# Sequence edits in a nanobody against a TIGR02450 family Trp-rich protein

The target is a TIGR02450 family Trp-rich protein from an unclassified *Psychrosphaera*.

Target sequence: MTSNTTIPNKTASIETLSNVNGVGHCQYNAPKNQVSPKALLNSKWTKVHVTNKEKHFLVTSVTFDEWQNVVECKIEAVISNNEYLLDWRELKQADKWRLGWN

Starting nanobody, numbered sequentially along the chain: QVQLVESGGGLVQAGGSLTLSCVASGRISILNEMGWFRQAPGKEREFVAAIGWSDGSTNYADSVKGRFTISRDDAKNTVYLQMNSLKPEETAVYYCAASLFRPIRFRESSFHYWGQGTQVTVSS

Predicted structure:
Amino acid sequence: MTSNTTIPNKTASIETLSNVNGVGHCQYNAPKNQVSPKALLNSKWTKVHVTNKEKHFLVTSVTFDEWQNVVECKIEAVISNNEYLLDWRELKQADKWRLGWN
Amino acid sequence: QVQLVESGGGLVQAGGSLTLSCVASGRISILNEMGWFRQAPGKEREFVAAIGWSDGSTNYADSVKGRFTISRDDAKNTVYLQMNSLKPEETAVYYCAASLFRPIRFRESSFHYWGQGTQVTVSS
Repeated sequence: MTSNTTIPNKTASIETLSNVNGVGHCQYNAPKNQVSPKALLNSKWTKVHVTNKEKHFLVTSVTFDEWQNVVECKIEAVISNNEYLLDWRELKQADKWRLGWN
Repeated sequence: QVQLVESGGGLVQAGGSLTLSCVASGRISILNEMGWFRQAPGKEREFVAAIGWSDGSTNYADSVKGRFTISRDDAKNTVYLQMNSLKPEETAVYYCAASLFRPIRFRESSFHYWGQGTQVTVSS
């Protein structure tokens, strides 16, 4: 009889939640940056995997709704000046973004 | 690596219509915008139309608004450019392009992957 292995959710707590159906194995927690919506404007970022020589970025605009949720976030590649809309939550992904210009 | 392959170019009479297709393959999940540029002989490559991957929003160069329509078929990873009421000055090589992000200004440098191009010739 199998006792329930408490697979210690070595995964993050988030919300990874016990979708335990997958069960029984180590789960990987992706690394995350600490990002606050109120600290987004003028924040500096480095893209981990550089393309088109676009490595360093600046958040140039952040728009909030009446409930203080971010509804629009613009970033600018510093050297090219190309501007992009970005879902700000992508900045939390430390495998794609690092805080600062490094 | 993402690969983009255009098709559908050819010769068409002024006032006629043509549909271009672009099939994306490879690591396409990293793309957030796809679109079309064109380059006439002796001119710089210029933006024609783009479509956002997540919300389907479209953008057009002023010179083609109302005549060209961009659309996509997600099941086939394909973007289409329907070109109506074609003018001789629209003779060019048309390039499919894709961006890792959603550009605010549609510059050549805002797009990170490119097809090899398909010729469109509009005769008078």

The structures and binding effects described here are all computed predictions; nothing was measured in the laboratory.

## I104H

The first edit replaced I104, in CDR3, with histidine. Predicted affinity decreased sharply, so the starting design remained the reference, the best design so far against which each new one is compared. In the reference, the I104 side chain lay against the target's K74, E83, Y84 and L85, while its backbone formed a hydrogen bond with the backbone of E83. With H104 the model gave no binding arrangement that could be trusted, so there are no new contacts to compare. A likely reason is that histidine, a polar ring, was a poor replacement for a greasy aliphatic side chain in a position surrounded by target residues.

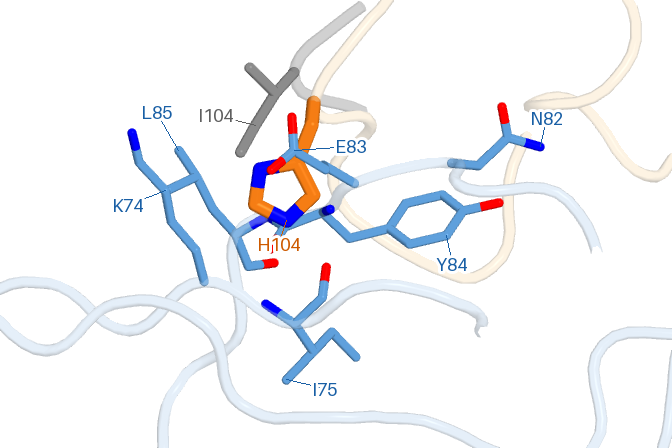
Close-up of I104H laid onto the earlier design's pose, with the old side chain in gray, the new one in orange and target residues including K74, E83, Y84 and L85 in blue. Throughout, dashed lines are the polar contacts of just the one model drawn; the description keeps to bonds found in a majority of the models.

## S109I

S109, further along CDR3, became isoleucine. This edit was predicted to impair binding, and the reference did not change. S109 had been a small, polar anchor: its backbone hydrogen-bonded to the target's N52 and N82, and its side chain formed a further hydrogen bond to N82. Isoleucine has no side-chain group able to make that last bond, and it is much bulkier than serine. Either property could account for the loss, but the I109 design yielded no reliable pose that would show which mattered.

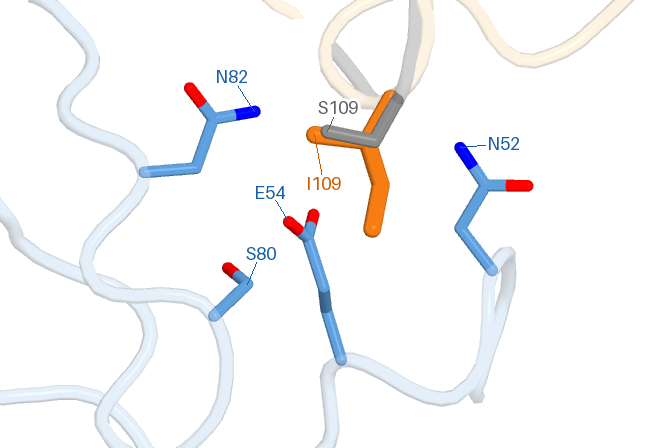
Close-up of S109I with the target residues N52, E54, S80 and N82.

## N32K

Here the edit moved to CDR1, where N32 was exchanged for lysine. Predicted affinity increased by a large margin, and N32K was carried forward in the new reference. N32 had made no lasting contact with the target. K32, by contrast, formed a salt bridge with E90, a target residue in a helix. The probable explanation is simple charge pairing: a positive side chain was placed within reach of a negative one that the neutral asparagine had left unused.

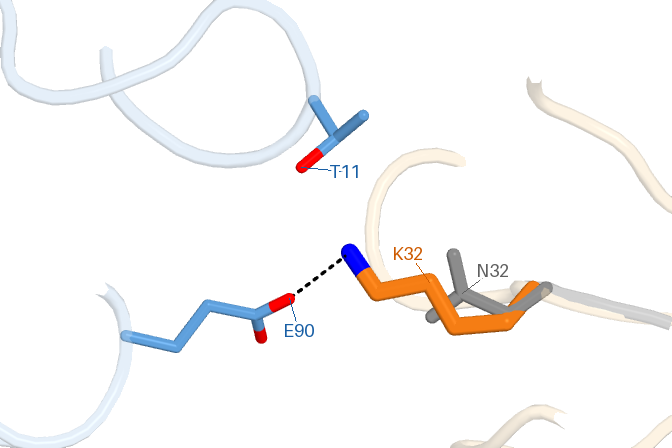
Close-up of N32K with the target residues T11 and E90.

## S109V

Valine was now placed at S109, in the background that carried K32. The edit was expected to reduce affinity strongly, and the reference was kept. As before, the serine had contributed backbone hydrogen bonds to N52 and N82 of the target and a side-chain hydrogen bond to N82. V109 left the model without a dependable pose. Valine is smaller than isoleucine but equally unable to hydrogen-bond through its side chain, so the result is consistent with a need for polarity here, although no contacts were available to confirm it.

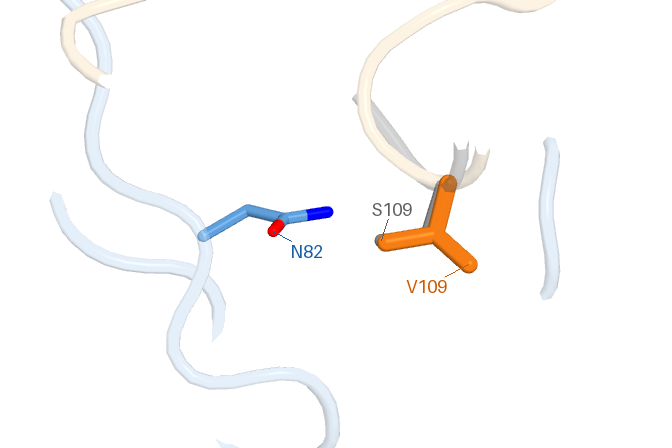
Close-up of S109V with the target residue N82.

## F101L

F101, near the start of the CDR3 contact region, was shortened to leucine. Binding was predicted to improve, and F101L joined N32K in the reference. The phenylalanine had rested against the target's K47, F57, Y84, L86 and W97. L101 kept K47, F57 and Y84 but no longer reached L86 or W97, and the binder's H112 also lost its contact with Y84. The contacts therefore became fewer while the prediction became more favorable, and they do not explain the gain. What the design does show is that a smaller hydrophobic side chain was enough to hold the center of this patch.

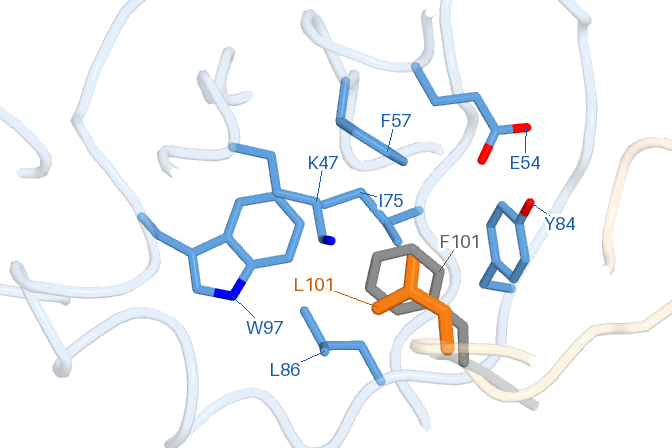
Close-up of F101L with target residues including K47, F57, Y84, L86 and W97.

## F111Y

The edit at F111, late in CDR3, added a hydroxyl group by changing phenylalanine to tyrosine. Predicted affinity was essentially unchanged, and the reference stayed as it was. F111 touched the target only through its backbone, which hydrogen-bonded to N52, and Y111 made the same bond. Since the side chain itself had no recorded contact with the target in either design, it is reasonable that altering it had little effect.

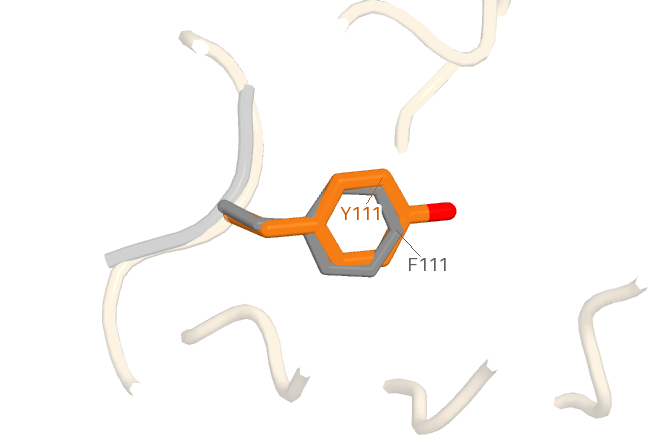
Close-up of F111Y, in which no target residue is close enough to be drawn.

## L100F

L100, next to the edited position 101, was enlarged to phenylalanine. The edit was expected to leave affinity about where it was, so it was not carried forward. L100 had leaned on the target's T51, whereas F100 lay against K47, V50 and N52. Changes elsewhere pointed in both directions. L101 gained W97 and H112 regained Y84, but the backbone hydrogen bonds from S109 and F111 to N52 disappeared, as did the hydrogen bond from S110 to N82. The added hydrophobic contact may have been offset by the lost hydrogen bonds, which would fit a neutral result.

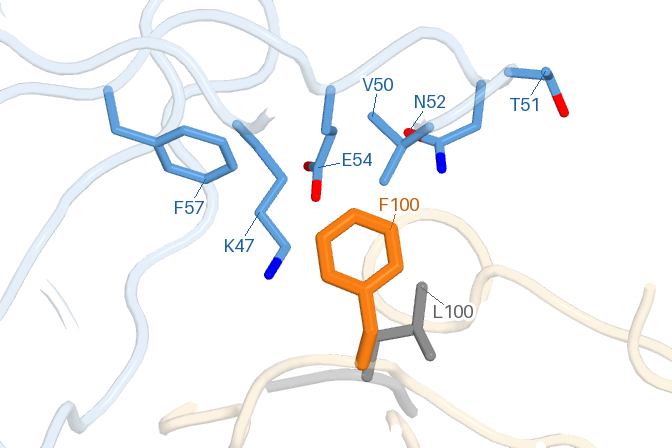
Close-up of L100F with target residues including K47, V50, T51 and N52.

## S110L

At S110, the neighbor of S109, serine was replaced by leucine. Predicted affinity fell steeply, and the reference was retained. S110 had hydrogen-bonded to the target's N82 and made contact with Y84. Leucine can still offer a hydrophobic surface to a tyrosine, but its side chain cannot form a hydrogen bond, and it is considerably larger. No trustworthy pose emerged for L110, so the loss of polarity remains an inference rather than something visible in the model.

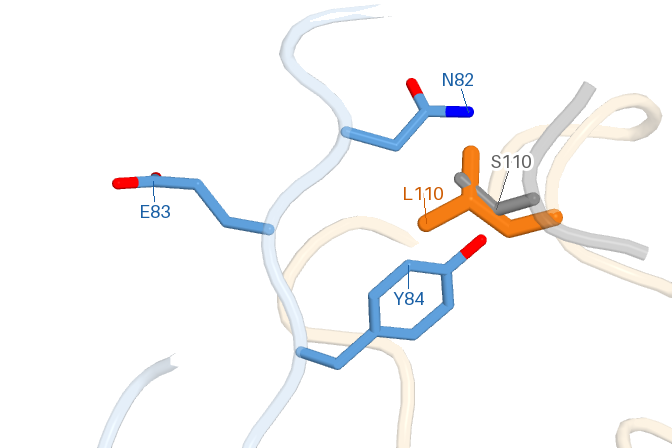
Close-up of S110L with the target residues N82, E83 and Y84.

## S109E

A third replacement at S109 introduced glutamate, which is polar but larger than serine and negatively charged. It was predicted to impair binding severely, leaving the reference in place. This time a pose was available. The backbone of E109 still hydrogen-bonded to N52, but both links to N82, one from the backbone and one from the side chain, were gone. Polarity alone was evidently not sufficient at this position. The greater size of glutamate probably disturbed the close fit that serine had allowed.

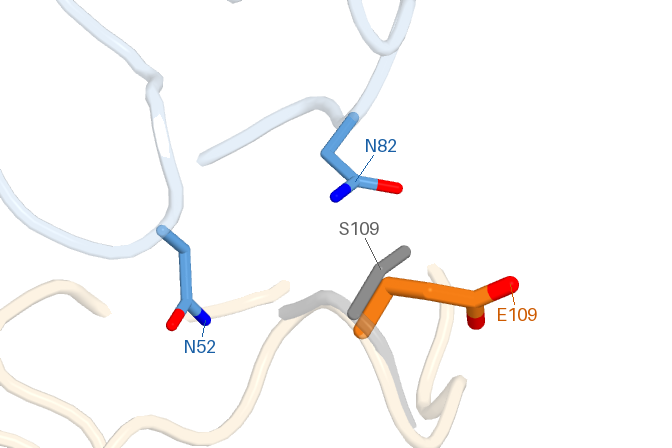
Close-up of S109E with the target residues N52 and N82.

## P103T

The edit exchanged P103, in the middle of the CDR3 contact stretch, for threonine. A large decrease in predicted affinity followed, and P103 was kept. In the reference, the proline lay against the target's Y84. The T103 design settled in a different pose, in which the threonine side chain hydrogen-bonded to the backbone of T60 instead. Because the binder as a whole had shifted, the outcome cannot be traced to one exchanged contact. Proline is more rigid than threonine, and losing that rigidity may have made the original loop shape harder to maintain.

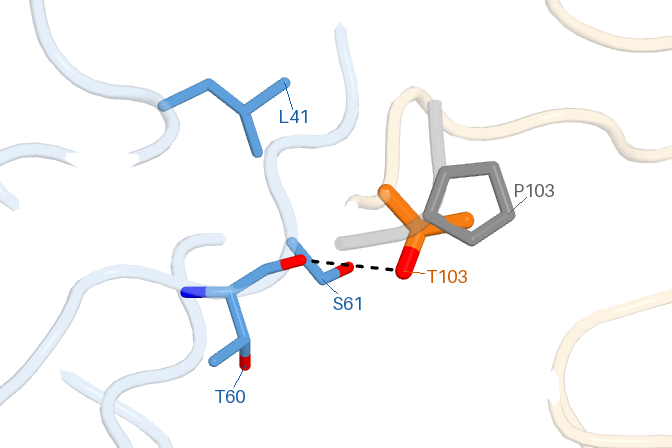
Close-up of P103T, with the old binder laid onto the new pose and the target residues L41, T60 and S61.

## R107E

At R107 in CDR3, the edit reversed the charge by putting glutamate in place of arginine. Binding was predicted to weaken, and the reference was unaffected. R107 had held the target's N82 with a hydrogen bond, but E107 made only marginal contact with that residue. The missing hydrogen bond is a plausible reason for the decline. Whether the change of charge also contributed cannot be separated from it here, since no neutral side chain was tried.

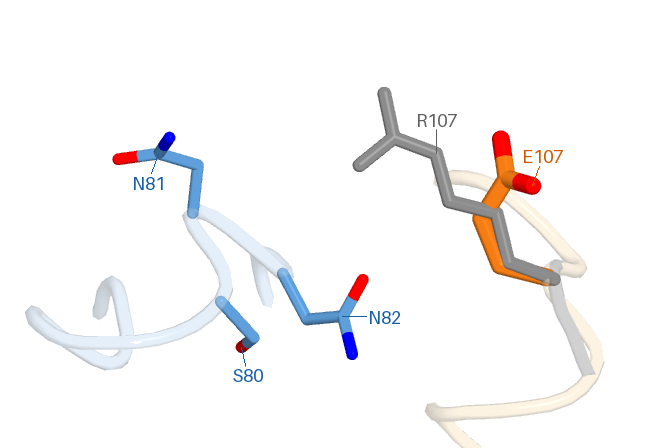
Close-up of R107E with the target residues S80, N81 and N82.

## R105T

R105, two positions earlier, was replaced by the shorter, uncharged threonine. The edit was expected to reduce affinity greatly, and R105 remained in the reference. Its arginine had formed a salt bridge with the target's E83. Threonine carries no positive charge and cannot replace that interaction, which probably accounts for at least part of the loss. The model offered no confident placement for the T105 design, so the fate of the surrounding contacts is unknown.

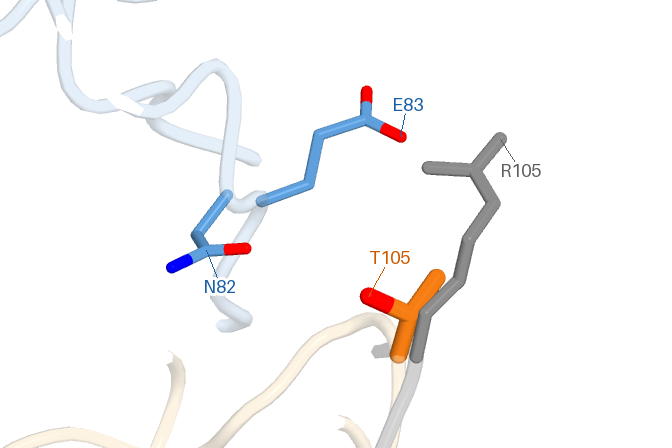
Close-up of R105T laid onto the earlier design's pose, with the target residues N82 and E83.

## I104M

Position 104 was revisited with methionine, a hydrophobic residue whose side chain is longer and more flexible than that of isoleucine. Predicted affinity dropped heavily, and the reference did not move. Yet the listed contacts were identical: M104 still lay against K74, E83, Y84 and L85, and its backbone still paired with that of E83. The contacts thus do not explain the result. Methionine's flexibility may carry a cost in this setting, but that is only a possibility.

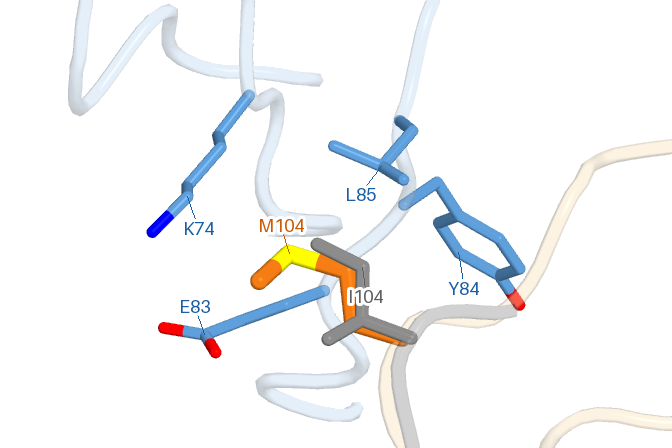
Close-up of I104M, with the old binder laid onto the new pose and the target residues K74, E83, Y84 and L85.

## S110N

Asparagine, a polar residue larger than serine, was tried at S110. The design was predicted to bind less well than the reference, which was kept. The serine's hydrogen bond to the target's N82 gave way to simple side-by-side contact with the same residue, and the contact with Y84 was lost. P103 also lost its hold on Y84. Although asparagine is capable of hydrogen bonding, it did not recover the serine's bond in this model, perhaps because its extra size altered the fit.

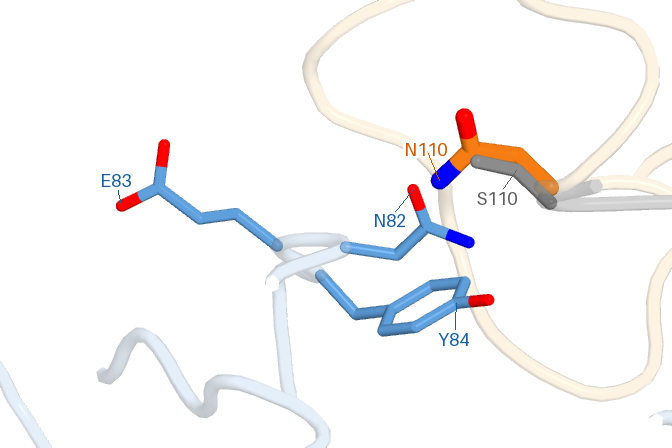
Close-up of S110N with the target residues N82, E83 and Y84.

## I104S

Serine at position 104 removed most of the isoleucine's hydrophobic surface. This was expected to lower affinity markedly, and I104 was retained. The reference side chain had covered parts of K74, E83, Y84 and L85 on the target, in addition to the backbone pairing with E83. Serine is too small and too polar to offer comparable hydrophobic contact, which fits the prediction, but the S104 design gave no pose reliable enough to examine.

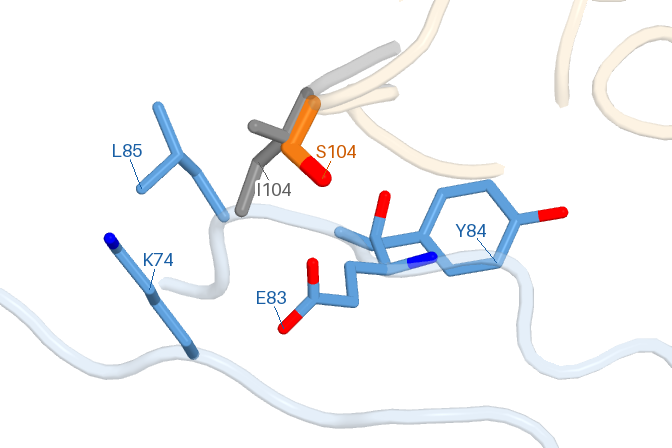
Close-up of I104S laid onto the earlier design's pose, with the target residues K74, E83, Y84 and L85.

## I104L

Leucine, an isomer of isoleucine, came next at the same position. Predicted affinity held steady, with no meaningful change from the reference, and the edit was not adopted. L104 preserved every listed contact, lying against K74, E83, Y84 and L85 and keeping the backbone hydrogen bond with E83. Leucine and isoleucine have the same size and similar hydrophobicity, so their interchangeability here is unsurprising.

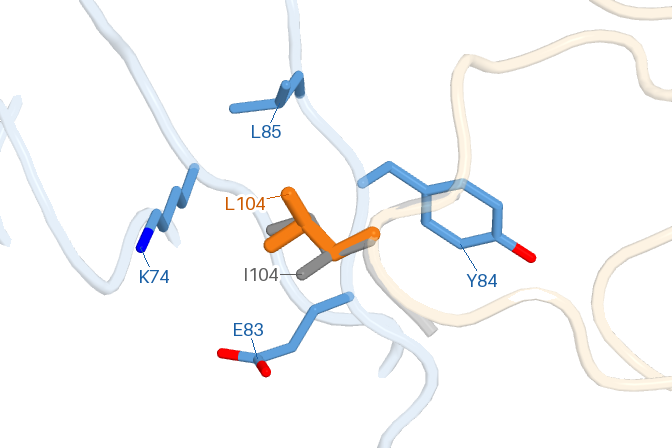
Close-up of I104L with the target residues K74, E83, Y84 and L85.

## L100N

L100 was edited again, this time to asparagine. Binding was predicted to improve, and L100N was added to N32K and F101L in the reference. Where the leucine had only rested against T51, N100 formed hydrogen bonds to both K47 and T51 of the target. These two residues have polar groups that leucine could not engage, so a polar side chain of moderate length appears to suit the spot better.

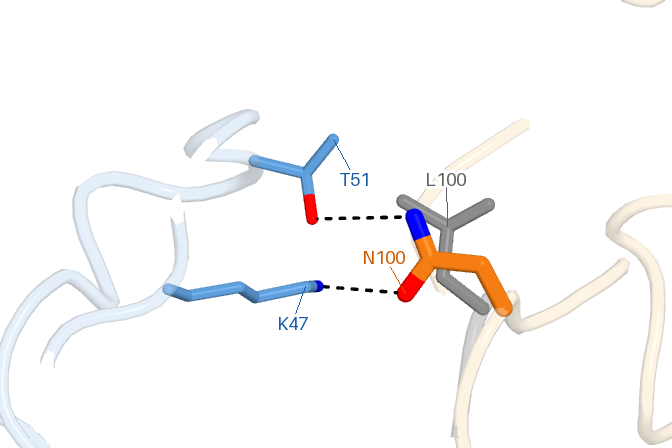
Close-up of L100N with the target residues K47 and T51.

## F111L

Position 111 was edited to leucine, which removed the aromatic ring. The edit was predicted to have little effect on affinity, and F111 stayed in the reference. The backbone hydrogen bond to N52 persisted. Elsewhere, the salt bridge between R105 and E83 was absent, and S110 touched N82 without hydrogen-bonding to it. Those losses might have been expected to cost affinity, and the contacts do not show why they did not.

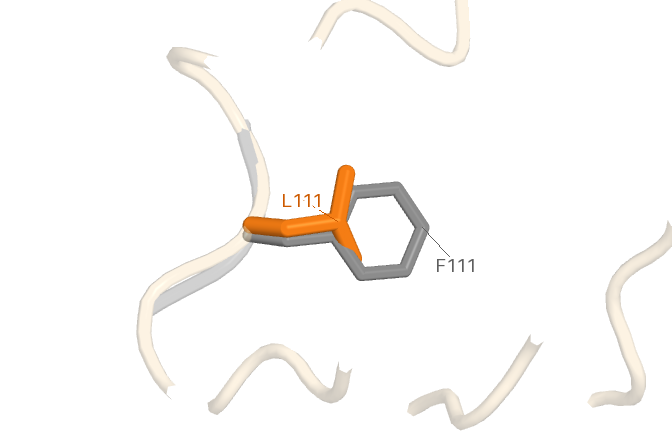
Close-up of F111L, in which no target residue is close enough to be drawn.

## L101R

The edit at L101 put a long, positively charged arginine where the reference had leucine. Predicted affinity decreased drastically, and L101 was kept. R101 gained a salt bridge with the target's E54 and a hydrogen bond to T51, and it still lay against F57 and Y84. Its own contact with K47 was lost, however, along with N100's hydrogen bond to K47, S110's contact with Y84 and F111's backbone hydrogen bond to N52. Placing a charge in a largely hydrophobic patch, near the positive K47, probably outweighed the new polar contacts.

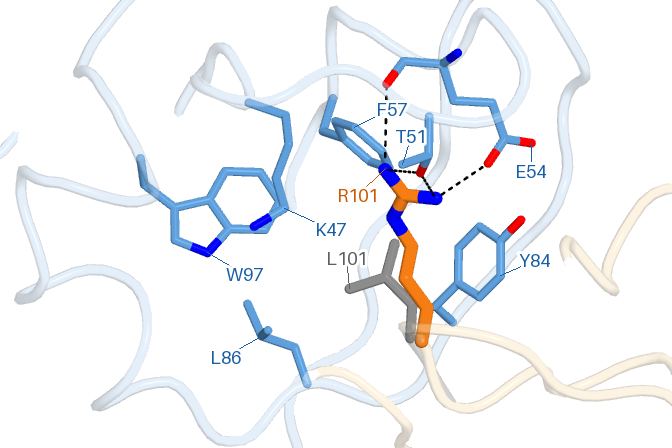
Close-up of L101R with target residues including K47, T51, E54, F57 and Y84.

## The resulting design

The best design overall was N32K+L100N+F101L, whose predicted affinity was far higher than that of the starting nanobody.

Final nanobody sequence: QVQLVESGGGLVQAGGSLTLSCVASGRISILKEMGWFRQAPGKEREFVAAIGWSDGSTNYADSVKGRFTISRDDAKNTVYLQMNSLKPEETAVYYCAASNLRPIRFRESSFHYWGQGTQVTVSS

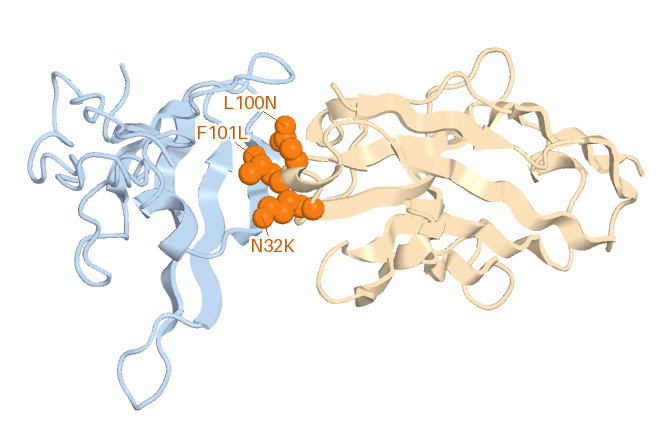
The whole final complex, with the target in pale blue, the binder in pale orange and the side chains that differ from the start shown as orange spheres.

## What this target wants from a binder

The predictions favor a CDR3 that combines a hydrophobic center with precise polar contacts, supported by a positive charge from CDR1. At position 32, lysine is favored for its salt bridge with E90. At position 100, asparagine, which can hydrogen-bond to K47 and T51, is preferred to leucine, while phenylalanine offered no advantage over leucine.

Position 101 calls for a hydrophobic side chain against K47, F57 and Y84. Leucine was favored over phenylalanine, for reasons the contacts leave open, and arginine should be avoided. Position 104 accepts isoleucine or leucine against K74, E83, Y84 and L85. Histidine and serine were strongly disfavored, and so was methionine despite its unchanged contacts.

Serine is the best choice tested at both 109 and 110, where it hydrogen-bonds to N82. Larger replacements, whether hydrophobic or polar, were predicted to weaken binding. R105, which pairs with E83, and R107, which hydrogen-bonds to N82, are best kept, as is P103 beside Y84, though each of these was tested with only one replacement. Position 111 is tolerant: phenylalanine, tyrosine and leucine performed alike, and all kept the backbone hydrogen bond to N52. R102 and H112 also touch the target, but neither was varied, so their preferences remain unknown.